Scientist: The target is a restriction endonuclease from Bacteroidota.

Target sequence: MKNPKWHRTEIILALELYFDSNRGSIDAKNPKIIELSEVLNALPLFMDRPDTEKFRNPNGVSLKLSNFLAIDPTHNGRGMSSYSKLDKEIFEEFVDDKRRLKEMANHIKQSIKTL

Starting binder: MKDEKLLKEFEKILQKILKELLKEMKKPKSKKERKKTARFFLKEARKEYKKYKKKVKDKKKLETQYLAYLQTFLEFLKGNFGFDFEDEFVNNID

This is the structural model for those sequences.
Amino acid sequence: MKNPKWHRTEIILALELYFDSNRGSIDAKNPKIIELSEVLNALPLFMDRPDTEKFRNPNGVSLKLSNFLAIDPTHNGRGMSSYSKLDKEIFEEFVDDKRRLKEMANHIKQSIKTL
Amino acid sequence: MKDEKLLKEFEKILQKILKELLKEMKKPKSKKERKKTARFFLKEARKEYKKYKKKVKDKKKLETQYLAYLQTFLEFLKGNFGFDFEDEFVNNID
């Protein structure tokens, strides 16, 4: 069974962390990346989620943030060029509306606390 | 009534609707019945959104809250059952 493509809500959460001024290094040992991995695994998006150690793990989150590095025009061309069309669309939607991005991300996180 | 209180009330309503949607989608149903039930809950969320839109001053803040929850509903439905309601509920949010 293969890991499913990232949904918009998942990409929004990752993008909010990417733009977080306190984000830190983009690597799997970063506590904020580990925390995001835990949030992504709590989302009610998949009834039959892949039962692998690789589903939205910290390495996968780190890779997603690296996709945003490749998209971000303020970055000098580094990052993972294998980003999706949806990654770029969502980046462009929120790059000039980071307050709304943060509000949306917070509401998504809040939605799982009552499950 | 102050916007903060209204937004909190609306969030509790959305959370209740999402819980019931998830519960109902786990029950045995035909594909046709499952889609009808899912649409019912999406319509209920939209009805509540329009009600609170008349009450709050900060319409954009309410919309952001609603879209965050609605997107979660839509992605759950599309990912698990192939139901694509985005045109019906996101593109006609007015």
């Amino acid at each position: 069974m293969k890991n499913p493509k990232w949904h918009r809500t998942e990409i929004i959460l990752a993008l909010e962390l990417y733009f977080d001024s306190n984000r830190g290094s983009i690597d799997a040992k970063n506590p904020k990346i580990i925390e995001l991995s835990e949030v992504l695994n709590a989302l009610p998006l998949f009834m039959d989620r892949p039962d692998t150690e690789k589903f939205r793990n910290p390495n996968g989150v780190s890779l997603k943030l690296s996709n945003f590095l490749a998209i971000d025009p303020t970055h000098n061309g580094r990052g993972m060029s294998s980003y999706s069309k949806l990654d770029k669309e969502i980046f462009e939607e929120f790059v000039d509306d980071k307050r709304r991005l943060k509000e949306m991300a917070n509401h998504i996180k809040q939605s799982i606390k009552t499950l | 009534m102050k916007d903060e209180k209204l937004l909190k009330e609306f969030e509790k309503i959305l959370q209740k609707i999402l819980k019931e949607l998830l519960k109902e989608m786990k029950k045995p149903k035909s594909k046709k019945e499952r889609k009808k039930t899912a649409r019912f809950f999406l319509k209920e969320a939209r009805k509540e959104y329009k009600k609170y839109k008349k009450k709050v001053k900060d319409k954009k803040k309410l919309e952001t809250q609603y879209l965050a929850y609605l997107q979660t509903f839509l992605e759950f439905l599309k990912g698990n059952f192939g139901f694509d309601f985005e045109d019906e509920f996101v593109n006609n949010i007015d």

Colleague: All structures and effects on binding here are computed, not measured, and reflect how a structure prediction model judges the interface.

Scientist: What do the binder mutations E11Y, L18M and Q65N do?

Colleague: Computed binding goes down sharply. In the starting design, E11 in helix 1 hydrogen-bonds to target H107 and rests against Q110, L18 grazes target S111, and Q65 in helix 3 lies against H107. The variant cannot be placed with confidence, so disturbing both partners of H107 is only a possible cause.

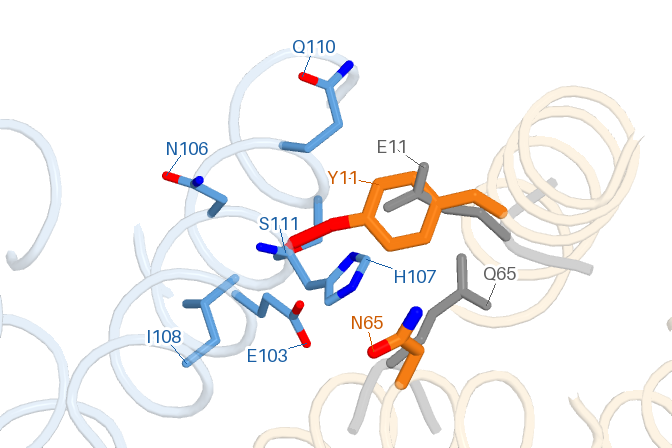
E11Y and Q65N near target H107 and Q110, with old side chains gray, new ones orange and target residues blue. Only one of the repeated predictions is pictured each time, with dashes for its possible hydrogen bonds; the discussion ignores those that don't recur across predictions.

Scientist: What about Q65M with G79S, again from the start?

Colleague: The modelled interaction gets stronger, making this the running best. M65 keeps the packing on target H107 with a less polar side chain. G79 in helix 3 had no consistent contact, whereas serine hydrogen-bonds to the backbone of target L45. Binder Q71 also gains hydrogen bonds to target R8 and T9. Either mutation could be responsible.

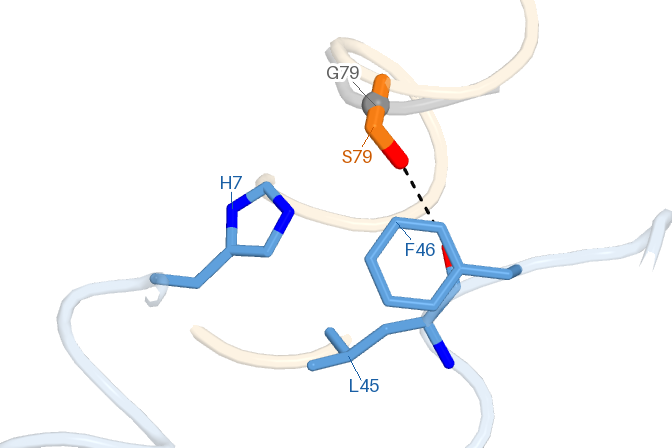
G79S beside target H7, L45 and F46.

Scientist: And adding S30T and T72L?

Colleague: Computed binding goes up, and both are carried forward. Position 30, in a binder loop, has no steady contact either way. In helix 3, T72 touched target P44, and leucine reaches L45 as well. A larger nonpolar side chain plausibly suits that hydrophobic patch, though it is not tested alone.

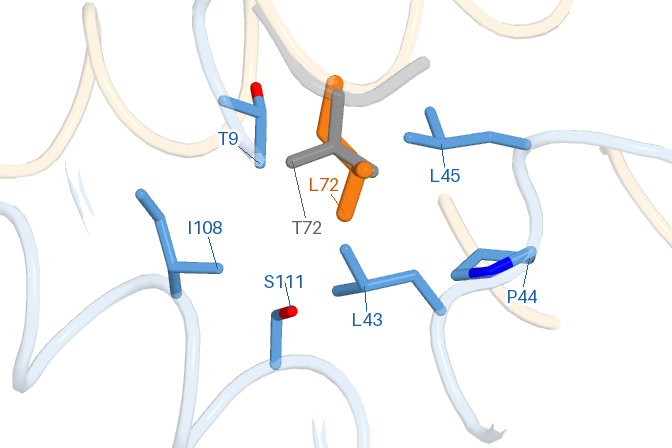
T72L near target P44, L45 and I108.

Scientist: How do A68K, Q71F and E75R fare?

Colleague: They are expected to hurt badly, and no reliable pose emerges. A68 sat close to target M104, H107 and I108. Q71 hydrogen-bonded to target R8 and T9, while E75 bonded to their backbone and the T9 side chain. Phenylalanine cannot make such bonds, and arginine turns an acceptor into a donor, so this polar anchor is probably lost.

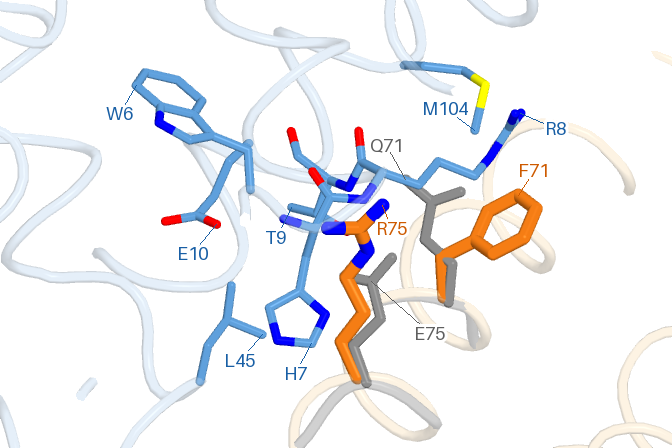
E75R and Q71F near target H7, R8 and T9.

Scientist: What happens with Q15E and M25I in helix 1?

Colleague: The modelled interaction gets much weaker. Q15 hydrogen-bonded to the backbone of target Q110, and M25 just brushed target M47. Glutamate cannot donate a hydrogen bond to a backbone carbonyl, but with the variant's placement uncertain, the contacts do not explain so large a drop.

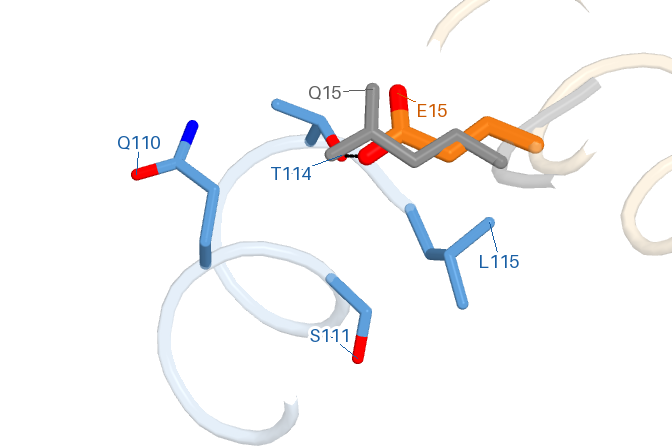
Q15E near target Q110, S111 and T114.

Scientist: Suppose the mutations are A68W and N80F?

Colleague: Computed binding falls steeply, with no dependable pose. Tryptophan may be too large for the space A68 occupied beside target M104 and I108. N80, in helix 3, hydrogen-bonded to the backbone of target L45 and M47, which a phenylalanine side chain cannot do.

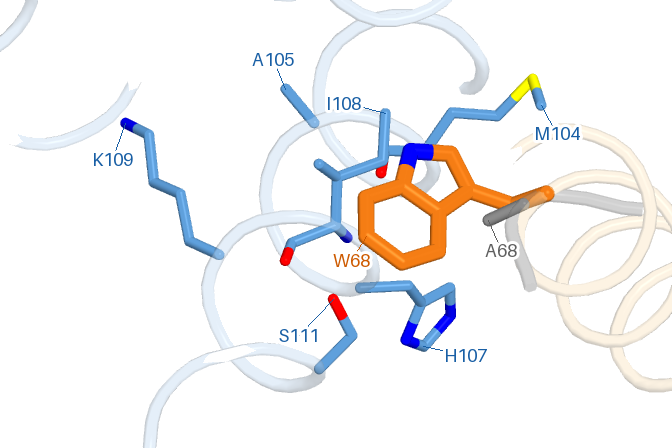
A68W beside target M104, H107 and I108.

Scientist: What about E75A with N80E?

Colleague: This pair is expected to hurt. A75 touches target H7 and L45 but lacks the glutamate's hydrogen bonds to R8 and T9. E80 still bonds to the target loop's backbone, now at F46 and M47, while binder S79 loses its bond to L45. The rearranged contacts apparently fail to replace the old ones.

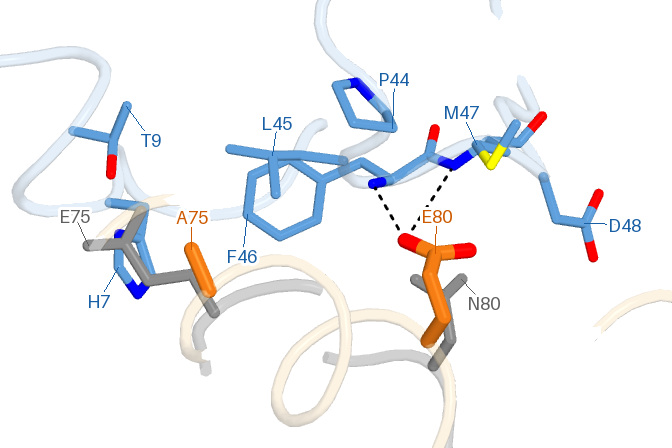
N80E and E75A near target H7, T9 and the loop from L45 to M47.

Scientist: And L18S, M65L and A68N together?

Colleague: The modelled interaction weakens greatly, and the binder's position becomes uncertain. L18 lay against target L115, M65 against H107, and A68 near M104 and I108. Serine and asparagine bring polar groups to largely nonpolar surroundings, which may be costly, and branched leucine may fit differently from flexible methionine.

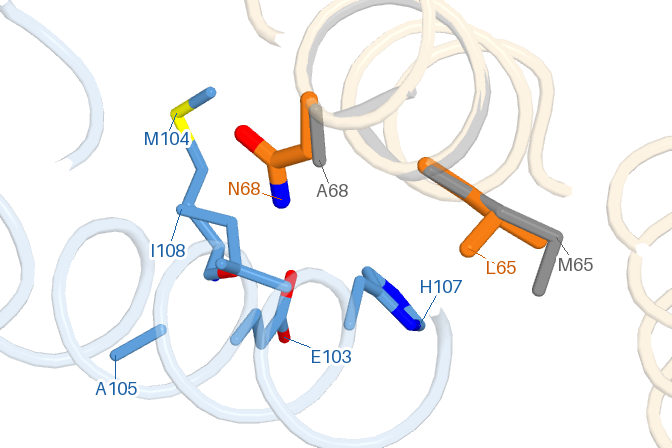
A68N and M65L near target M104, H107 and I108.

Scientist: What do L22R and F81N do?

Colleague: Computed binding goes down. L22, in helix 1, bridged target P44 and L115. Arginine keeps P44 and hydrogen-bonds to the backbone of P44 and F46, but leaves L115. In helix 3, F81 packed against target M47, which asparagine hardly reaches. The new hydrogen bonds seem not to repay the lost nonpolar contact.

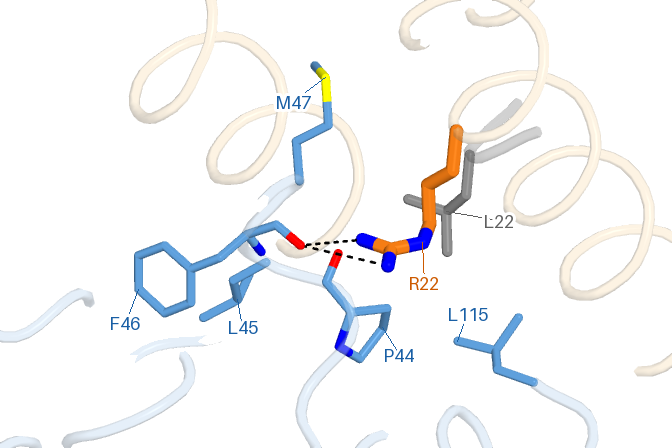
L22R near target P44, F46 and L115.

Scientist: How about L18M, L22D and M65F?

Colleague: They are expected to hurt a great deal, leaving no trustworthy pose. L18 and L22 both covered target L115, and L22 also met P44, so aspartate would put a charge on a hydrophobic patch. Phenylalanine could also fit target H107 less well than M65 did.

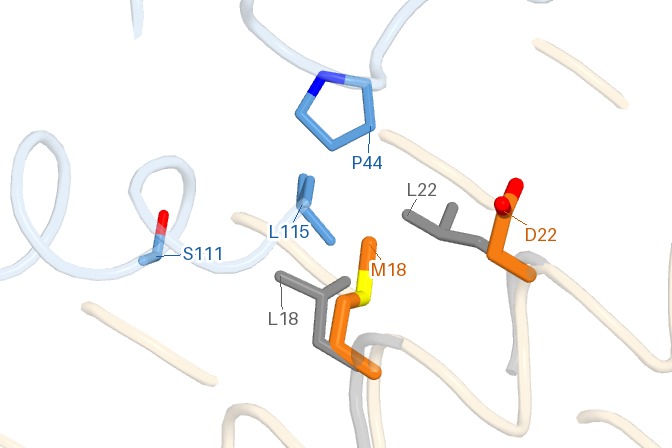
L22D and L18M near target P44, S111 and L115.

Scientist: What comes of L18F, M65H and L72I?

Colleague: Computed binding drops a long way. The old side chains packed against target L115, H107, and P44 with L45, respectively. Rings at 18 and 65 and earlier branching at 72 all change the binder's surface shape, but without a credible pose the cause stays open.

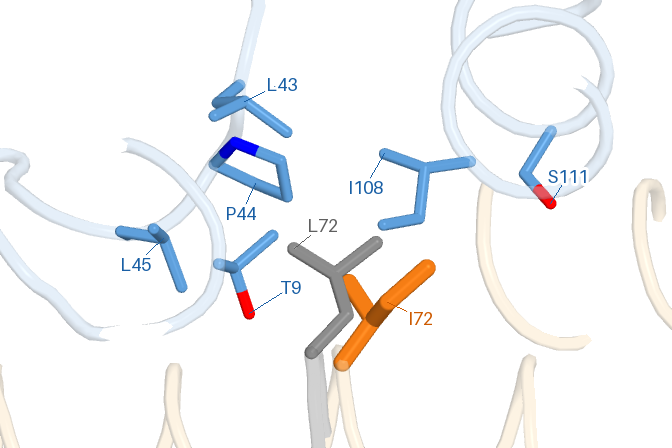
L72I near target P44, L45 and I108.

Scientist: And T64I with E75H, both in helix 3?

Colleague: The modelled interaction gets far weaker. I64 keeps threonine's contacts with target E103 and M104 and adds R100. H75 hydrogen-bonds to target H7 but gives up the bonds to R8 and T9. That loss is the likelier cause, since a carboxylate is well suited to accepting hydrogen bonds from backbone amides and a threonine hydroxyl.

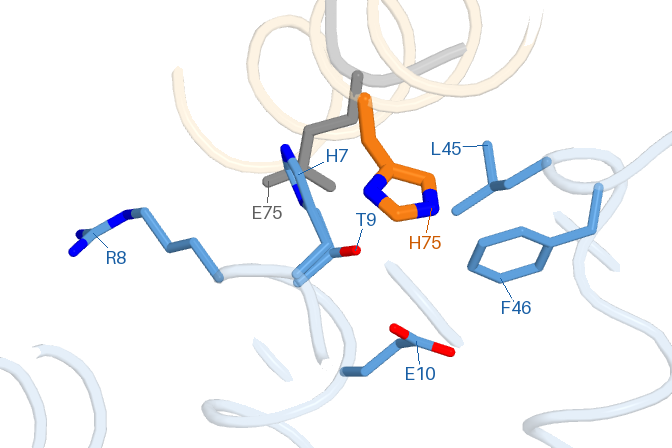
E75H beside target H7, R8 and T9.

Scientist: What about Y69M and S79N?

Colleague: These are expected to hurt. M69, in helix 3, touches target S111 as tyrosine did, and N79 keeps serine's backbone bond to target L45 and its contact with F46. Elsewhere, contacts are both gained and lost, so they offer no clear explanation.

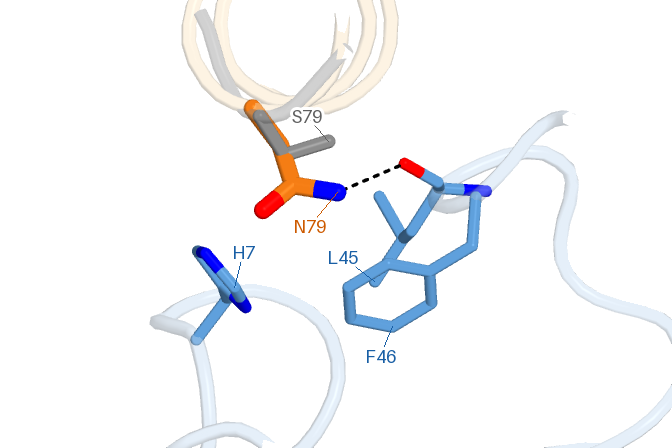
S79N beside target H7, L45 and F46.

Scientist: What happens with E75R and N80G?

Colleague: Computed binding goes down heavily. R75 lies against target H7 and L45 without bonding to R8 or T9. G80 has no lasting contact, whereas asparagine held the backbone of target L45 and M47. Losing both polar anchors probably accounts for the drop.

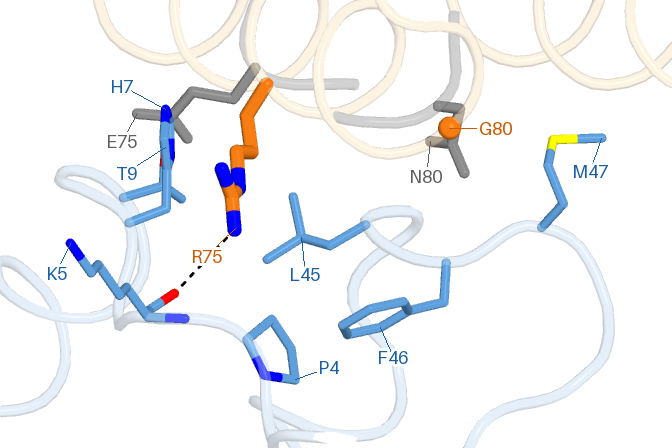
E75R and N80G near target H7, T9, L45 and M47.

Scientist: And L18V with L22S?

Colleague: The modelled interaction is much weaker. V18 still reaches target L115, but S22 loses the leucine's hold on both P44 and L115. This suggests that position 22 needs some nonpolar bulk, although the smaller residue at 18 may contribute.

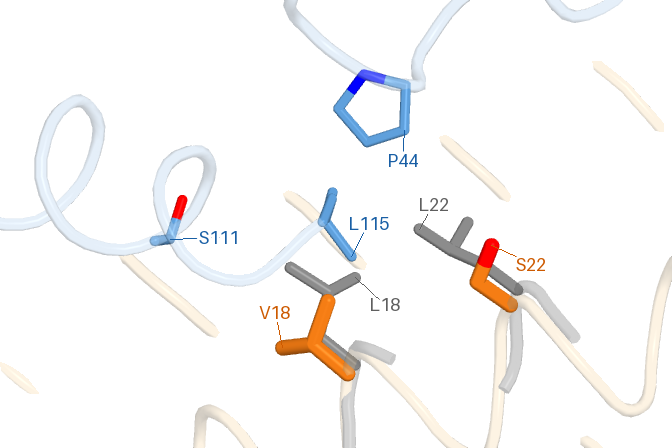
L18V and L22S near target P44, S111 and L115.

Scientist: How do Q15A, L22V and M25Y fare?

Colleague: Computed binding goes up, and this becomes the running best. A15 gives up the backbone bond to target Q110 and only skims T114. V22 leaves target L115 but, unlike serine, holds P44. Y25 packs against target M47, which methionine scarcely reached, while binder F81 loses that contact. Binder E11 regains its bond to target H107, and L72 shifts from P44 and L45 toward T9. The aromatic ring may well help, but the three mutations share the credit.

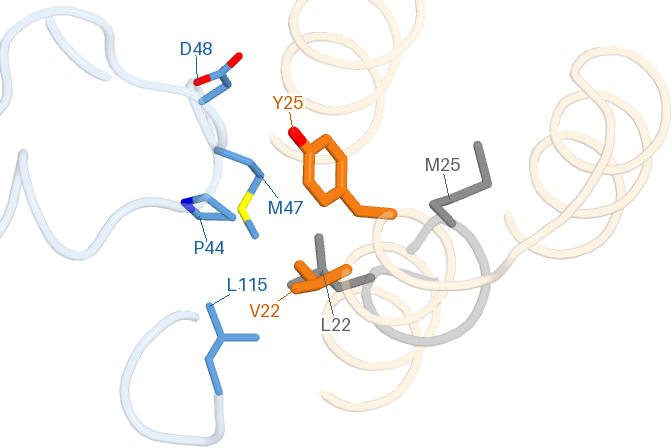
L22V and M25Y near target P44, M47 and L115.

Scientist: What about L72Y and E75D on that design?

Colleague: The modelled interaction gets weaker. Y72 keeps leucine's contacts with target T9 and I108, adds L43, P44 and L45, and hydrogen-bonds to S111. The shorter D75 still bonds to target T9 but misses the backbone of R8, and binder Q71 also loses its bond to R8. The broader packing may not offset that loosened anchor, or tyrosine may itself crowd the site.

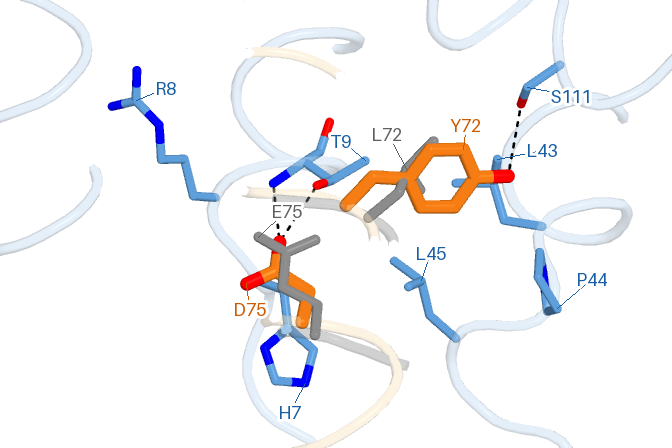
L72Y and E75D near target R8, T9, P44 and S111.

Scientist: Which design is best overall?

Colleague: The one carrying Q15A, L22V, M25Y, S30T, Q65M, T72L and G79S. Its computed binding is far above the starting design's, and its interface is predicted with confidence.

Final binder: MKDEKLLKEFEKILAKILKELVKEYKKPKTKKERKKTARFFLKEARKEYKKYKKKVKDKKKLETMYLAYLQLFLEFLKSNFGFDFEDEFVNNID

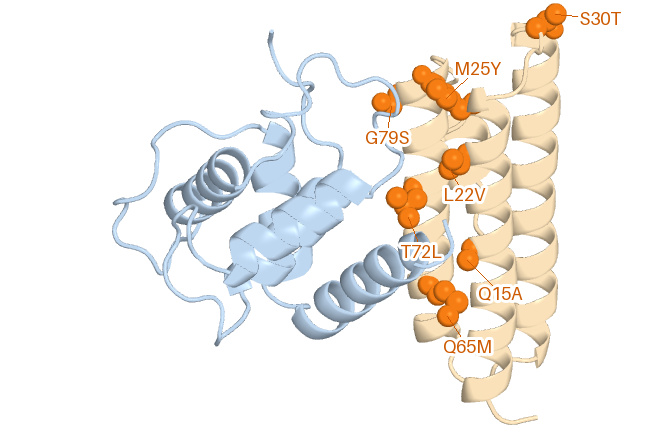
The final complex, with the target pale blue, the binder pale orange and side chains that differ from the start as orange spheres.

Scientist: So what does this target want from a binder?

Colleague: The predictions favor polar anchors around a nonpolar center. Binder E75 and Q71 hydrogen-bond to target R8 and T9, and every design replacing E75 fares worse, even with aspartate. Binder S79 and N80 hold the backbone of the target loop around L45, while E11 bonds to target H107 and T64 to R100.

For packing, they favor leucine at binder position 72 against target T9 and I108, leucine at 18 against L115, and valine or leucine at 22 against P44. Binder M65 and Y69 cover target H107, F76 meets P44, Y25 meets M47, and a small A68 fits beside M104.

They disfavor polar or charged residues at 22, larger side chains at 68, and trading the hydrogen bonds at 75 and 80 for other contacts. Because the mutations always come in groups, each preference for a single position remains an inference.